The target is a bacterial DUF5615 domain-containing protein.

Target sequence: MKLLLDTCVWGGTRTPLVAAGYDVVWAGDWEADPGDEQILAMAYSESRILVTLDKDFGELAIVRGFPHCGIVRLVNLSSRQQASICLAVLKRYGEELQAGAIVTTELNRVRIRPAEEEPFN

Starting binder: SAIERLGRRLLARPEASDEELLEVAAALVRAGRRALAREVLQRYRAQRDARGEPYDSEEFHDYVQRNESMKTQRTLFRLAHRAHREHEEALQ

The two are predicted to dock like this:
């Protein structure tokens, strides 16, 4: 399973994800910030689940209809919690994510938007 | 500008604290002064390295996350990581 981690995701999150067997790219390694639209497009072109803290990716996907291969949004988590919660979400919802679901998670709450639901609200 | 002058004065002081450097770097990023913010973060990286401490600690990341907007966080994390990579590339 292939992942793209947004810049605001703690870079140390890579270590446990790689150890679990994920193919991980971190946007913080890049020379420049290409912006949210390009990050989402790159995740889609490489069949990567996008992991982010930022609600703007959900807006691009749901409201503006940009294609993607799944999005995990981590909410109100410390750096250490980002790694552990991300692993748990990928293990439990990996198939839904690869189908294009959007998973929003905080420490005690998970919300799932299945792939290809109504494109606008 | 006042924040730019503060940043230059901070860089001239040999004993600026990690917290002072991060606060000023964040303010410089918010003011659009990325070049000077990068200089401040290079000093921060060097100061941490001299104590054997990583620049990208959980404490660093959590502090920035707690105190800055998502836009400012992205810029700070990228500039700090770039300062680290430039130093590693300069090692012989």
């Amino acid at each position: 399973m292939k992942l793209l981690l947004d810049t605001c995701v703690w870079g140390g999150t890579r270590t446990p994800l790689v150890a679990a067997g994920y193919d991980v790219v971190w946007a913080g390694d890049w020379e420049a910030d290409p912006g949210d639209e390009q990050i989402l497009a790159m995740a889609y072109s490489e069949s990567r689940i996008l992991v982010t803290l930022d609600k703007d990716f959900g807006e691009l996907a749901i409201v503006r209809g940009f294609p993607h291969c799944g999005i995990v949004r981590l909410v109100n988590l410390s750096s250490r919690q980002q790694a552990s919660i991300c692993l748990a979400v990928l293990k439990r919802y990996g198939e839904e994510l690869q189908a294009g679901a959007i998973v929003t998670t905080e420490l005690n709450r998970v919300r799932i938007r299945p792939a290809e639901e109504e494109p606008f609200n | 500008s006042a924040i730019e002058r503060l940043g230059r004065r901070l860089l001239a002081r040999p004993e600026a604290s990690d917290e002072e450097l991060l606060e000023v770097a964040a303010a410089l990023v918010r003011a659009g002064r990325r070049a000077l913010a990068r200089e401040v973060l290079q000093r921060y990286r060097a100061q941490r390295d001299a104590r054997g401490e990583p620049y990208d600690s959980e404490e660093f990341h959590d502090y920035v996350q707690r105190n800055e907007s998502m836009k400012t966080q992205r810029t700070l994390f990228r500039l700090a990581h770039r300062a680290h990579r430039e130093h590693e590339e300069a090692l012989q």

All structures and binding effects here were computed and would need confirming by experiment.

The first mutant changed the binder's Gln73 to Leu and Arg78 to Lys, and was predicted to weaken binding. Leu73 settled against the target's Cys8, and Lys78 formed a salt bridge with its Asp33. However, arginine's hydrogen bonds to the target's Thr7 and the backbone of Ala27 and Trp30 were lost, a plausible cost, though the edits were not tested separately.

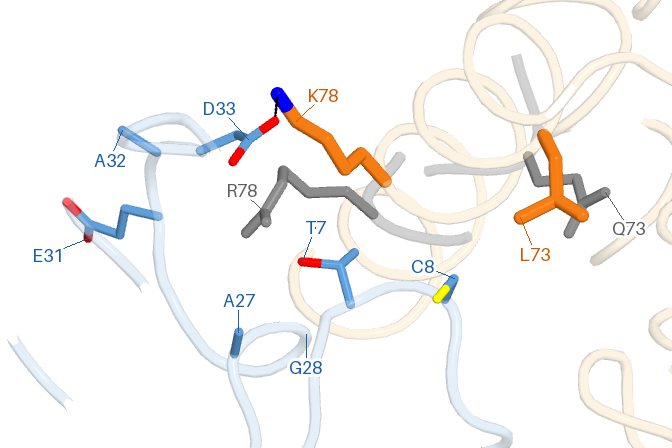
Arg78 to Lys and Gln73 to Leu near the target's Thr7, Cys8 and Asp33, with old side chains gray, new ones orange and target residues blue. The close-ups each come from a single predicted structure, whose polar contacts are dashed; the discussion ignores those that don't recur across predictions.

Asp56 to Ser with Gln73 to Asn left predicted binding about unchanged. The binder's backbone hydrogen bond to the target's Trp10 gave way to a bond from neighboring Ser57, while position 73 still only grazed the target's Cys8. The starting design remained the parent sequence.

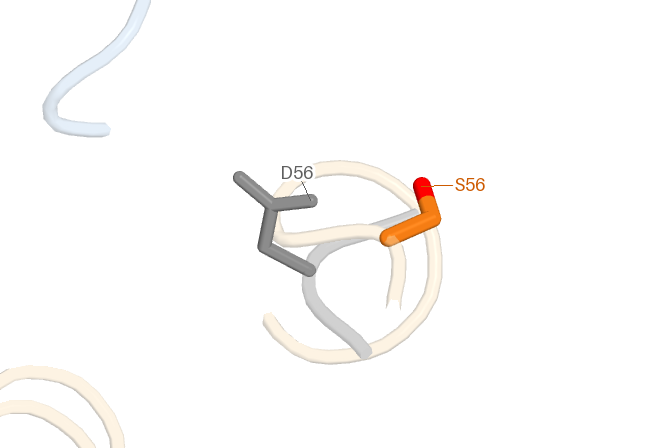
Asp56 to Ser, with the old binder overlaid on the new pose and no target residue near enough to draw.

Asp62 to Gln was expected to give a much weaker binder, and its placement on the target was uncertain. In the binder's fourth helix, Asp62 had hydrogen-bonded to both the backbone and side chain of the target's Ser79. A longer, neutral amide probably could not reproduce that arrangement.

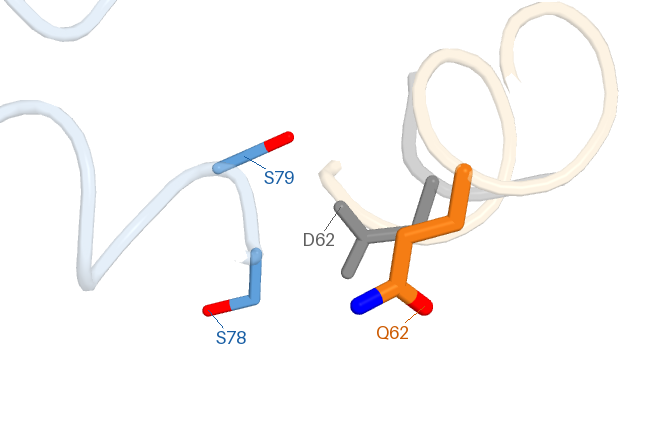
Asp62 to Gln beside the target's Ser78 and Ser79.

Changing Arg74 to His, in the fifth helix, was predicted to diminish binding. Arginine had formed salt bridges with the target's Asp6, Asp36 and Asp54. Histidine, shorter and mostly uncharged, gave these up and lay against the target's Cys8 and Asp33, hydrogen-bonding to the latter. That apparently left the acidic cluster poorly compensated.

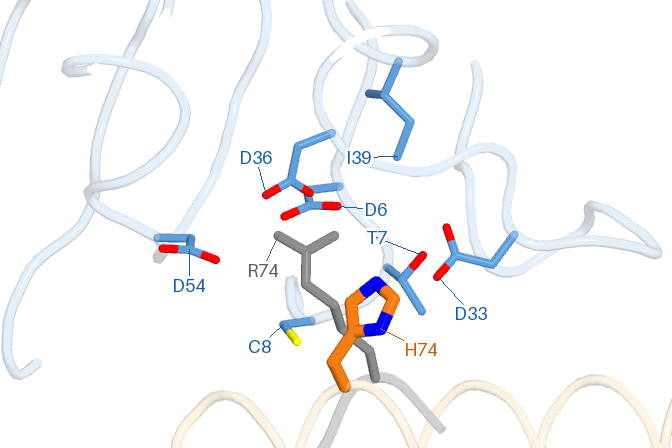
Arg74 to His among the target's Asp6, Cys8, Asp33, Asp36 and Asp54.

Arg74 to Tyr was predicted to weaken binding sharply. No reliable bound arrangement emerged, so its contacts could not be read, but a bulky, neutral ring seemed ill suited to clustered carboxylates.

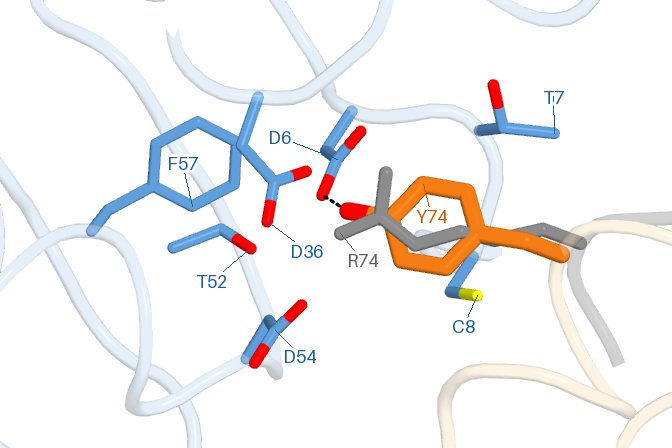
Arg74 to Tyr near the target's Asp6, Asp36 and Asp54.

With Arg74 to Lys, the mutant was expected to be a stronger binder. Lysine preserved the salt bridges to the target's Asp6, Asp36 and Asp54, still lay against Thr7 and Cys8, and added close contact with Asp54. The site evidently needed a positive charge, and the compact ammonium group may have fitted better than a broad guanidinium. This became the parent sequence.

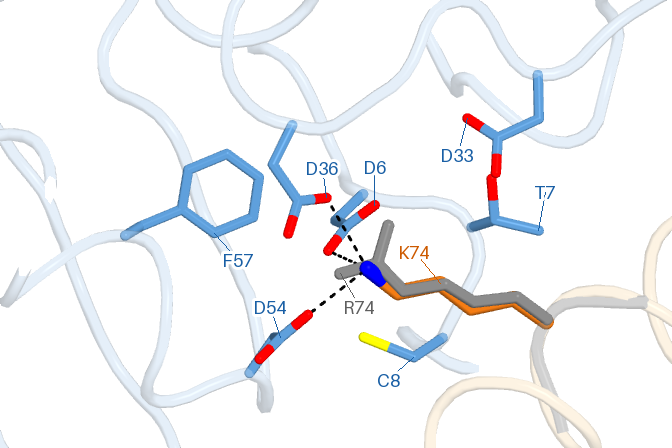
Arg74 to Lys among the target's Asp6, Thr7, Cys8, Asp36 and Asp54.

Pairing His61 to Gln with His81 to Phe was predicted to diminish binding greatly, and left the binding mode in doubt. His61 had rested against the target's Trp10 and Ser79, hydrogen-bonding to Ser79 and the backbone of Cys8 and Trp10. His81 had touched the target's Trp26 and bonded to Asp29. Glutamine lacks the ring and phenylalanine the polar nitrogens, so either edit could have been responsible.

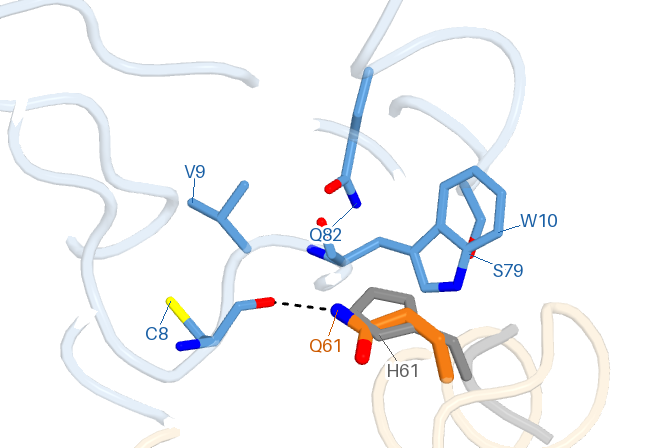
His61 to Gln near the target's Cys8, Trp10 and Ser79.

A weaker binder was also expected from Gln65 to Leu. The glutamine amide had hydrogen-bonded to the target's Leu77 backbone and Gln82. Leucine could do neither and only brushed the surrounding residues, apparently gaining too little hydrophobic contact in exchange.

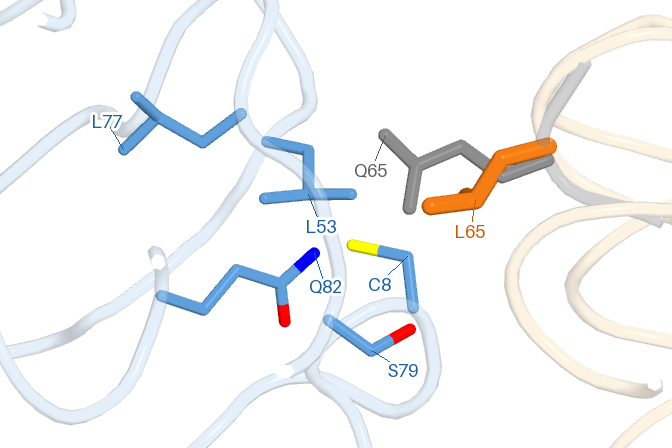
Gln65 to Leu near the target's Leu53, Leu77 and Gln82.

Met70 to Asn was predicted to weaken binding substantially. Methionine had nestled against the target's Cys8, Leu53 and Asp54, whereas the short, polar asparagine hardly reached that surface. The binder's Lys74 also lost its salt bridge to Asp54, suggesting that Met70 helped seat the helix at the acidic cluster.

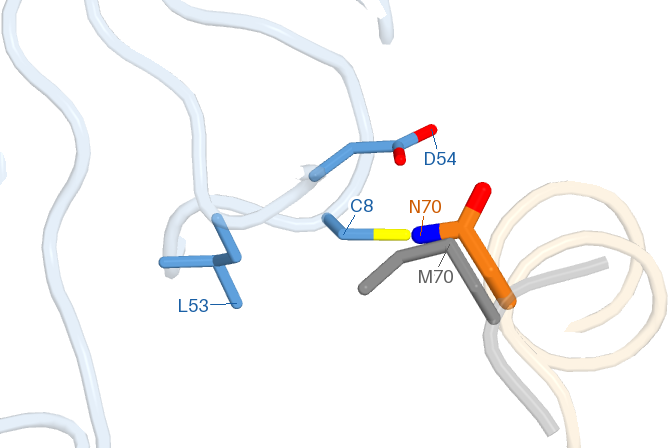
Met70 to Asn facing the target's Cys8, Leu53 and Asp54.

Arg78 to Trp was predicted to boost binding. Tryptophan gave up the hydrogen bonds to the target's Thr7 and Ala27 but kept the one to the Trp30 backbone, and spread across Gly28, Glu31, Ala32 and Asp33. The binder's Arg34 also gained a salt bridge to Asp33. Broader coverage of this largely loop-formed surface probably outweighed the lost bonds, and the edit joined Lys74 in the parent sequence.

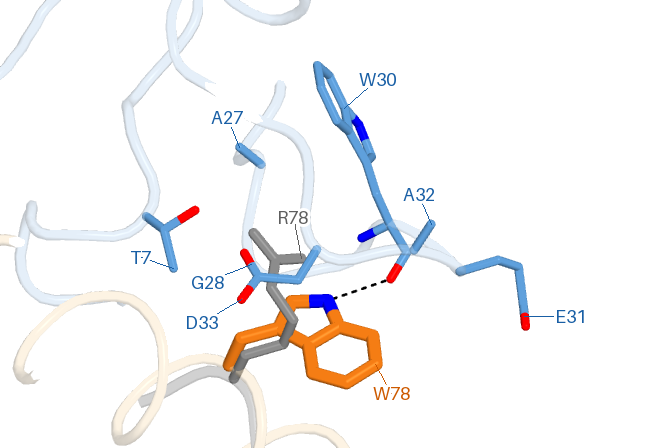
Arg78 to Trp beside the target's Gly28 and Trp30 through Asp33.

The next mutant combined Arg45 to Ile with Glu58 to Arg and was predicted to strengthen binding. Position 45, in the third helix, made no lasting target contact either way. Arg58 lay along the target's Trp10, Ser79 and Arg80, despite bringing a like charge near Arg80. The binder's His61 exchanged its backbone hydrogen bonds for one to the target's Gln82, and Ser57 replaced Asp56 in bonding to Trp10. Both edits were carried forward.

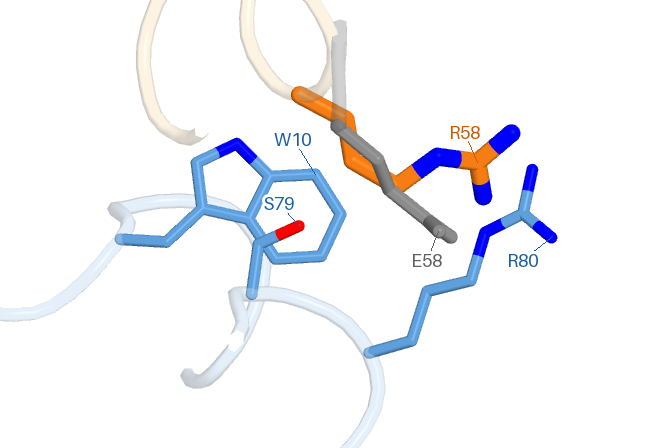
Glu58 to Arg beside the target's Trp10, Ser79 and Arg80.

Returning Arg58 to Glu, with Ile45 retained, was expected to yield a weaker binder. Glutamate formed a salt bridge with the target's Arg80 but lost contact with Ser79, and the neighboring hydrogen bonds reverted. Arg58 therefore contributed in its own right, perhaps because fit along this surface mattered more than charge pairing.

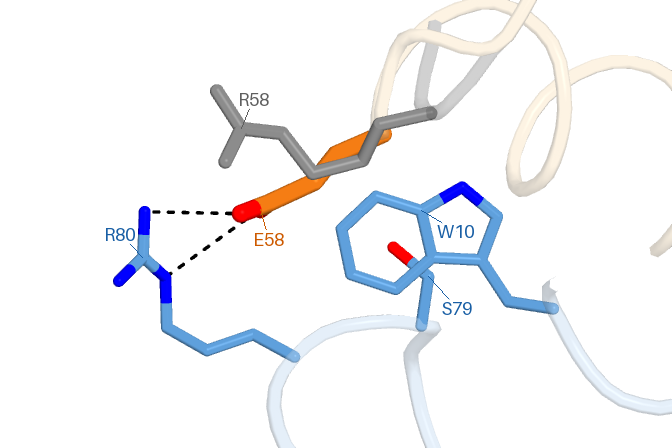
Arg58 to Glu beside the target's Trp10, Ser79 and Arg80.

His61 to Asp together with Trp78 to Arg was predicted to diminish binding severely. Asp61 still touched the target's Trp10 but lost Val9, Ser79 and the hydrogen bond to Gln82. Arg78 recovered its bonds to the target's Thr7 and Ala27 while covering less of the loop. This mutant could not apportion the loss between the edits.

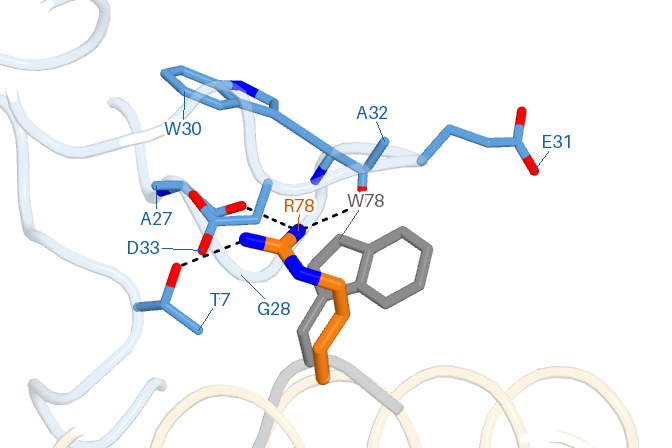
Trp78 to Arg near the target's Thr7, Ala27, Trp30 and Asp33.

Trp78 to Arg alone was likewise expected to make a far weaker binder. Despite its extra hydrogen bonds, arginine left the target's Gly28 and Glu31 uncovered, and the binder's Arg34 and Arg82 lost their bonds to Asp33 and the Trp30 backbone, respectively. The indole thus seemed to support neighboring contacts too. Since this edit sufficed for a large drop, the cost of Asp61 remained unclear.

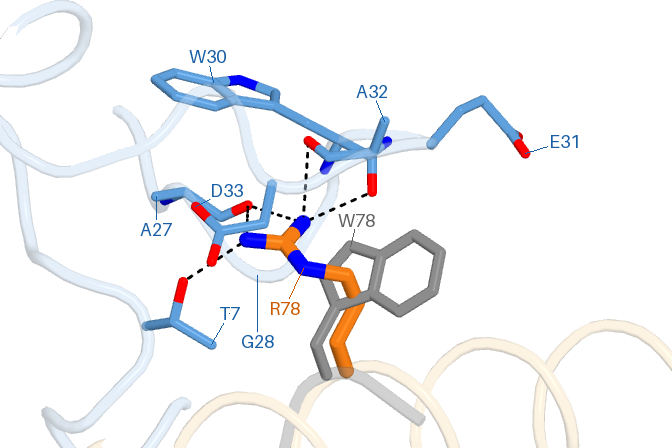
Trp78 to Arg near the target's Thr7, Ala27, Gly28 and Trp30 through Asp33.

Arg58 to Leu was predicted to weaken binding. Leucine touched the same target residues, Trp10, Ser79 and Arg80, without any charge repulsion, so its direct contacts did not explain the result. As with glutamate, the binder's His61 left the target's Gln82 for the backbone of Cys8 and Trp10, which may have been a less favorable arrangement.

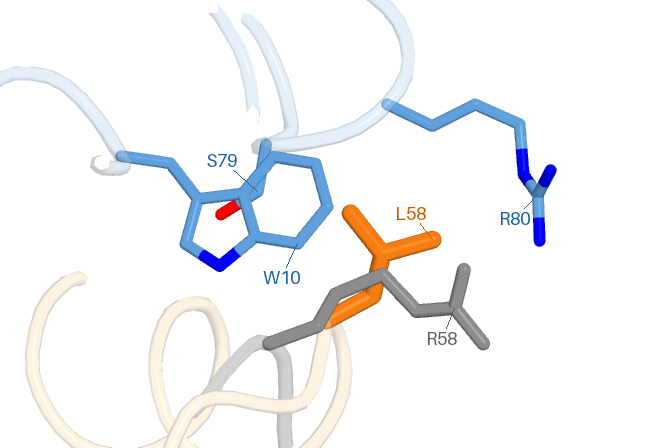
Arg58 to Leu against the target's Trp10, Ser79 and Arg80.

For Arg58 to Lys with Gln65 to Ile, a much weaker binder was expected. Lysine kept the like charge near the target's Arg80 but lay only against Trp10. Isoleucine lost the hydrogen bond to the target's Leu77 backbone and made just glancing contact, much as leucine had. Both edits may have contributed.

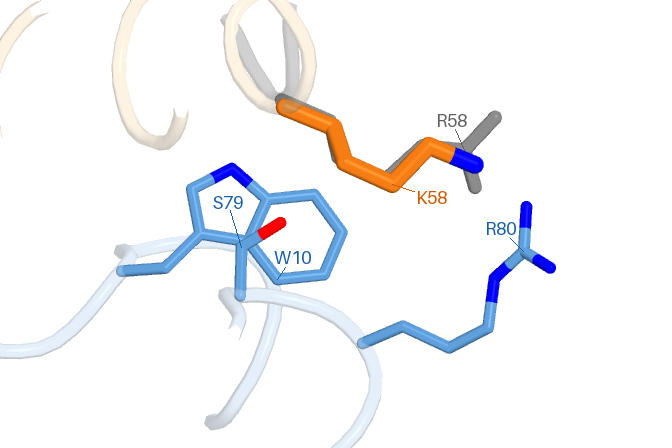
Arg58 to Lys beside the target's Trp10, Ser79 and Arg80.

The best design overall carried Arg45 to Ile, Glu58 to Arg, Arg74 to Lys and Arg78 to Trp. It was expected to be a much stronger binder than the starting design, and its interface was modelled with confidence.

Final binder: SAIERLGRRLLARPEASDEELLEVAAALVRAGRRALAREVLQRYIAQRDARGEPYDSREFHDYVQRNESMKTQKTLFWLAHRAHREHEEALQ

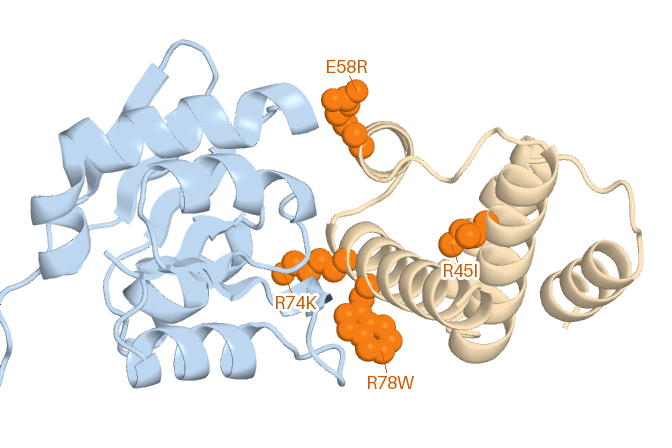
The final complex, with the target pale blue, the binder pale orange and side chains that differ from the start as orange spheres.

The predictions favored a binder that met this target mainly through its fourth and fifth helices. On the fifth, position 74 needed a flexible positive side chain, preferably lysine, for the target's Asp6, Asp36 and Asp54. Position 70 favored methionine's nonpolar reach toward the target's Cys8 and Leu53, and position 78 favored a broad tryptophan ring over the surface from Gly28 to Asp33.

On the fourth helix, the predictions favored arginine at 58 along the target's Trp10 and Ser79, a short carboxylate at 62 for Ser79, and an amide at 65 for the Leu77 backbone. His61 and His81 looked worth keeping, though neither was changed alone, and Ile45 had no demonstrated role. They argued against rings at 74, a small polar residue at 70, glutamine at 62 and aliphatic side chains at 65. They also cautioned against choosing by charge alone, since glutamate at 58 paired with the target's Arg80 yet fared worse than arginine.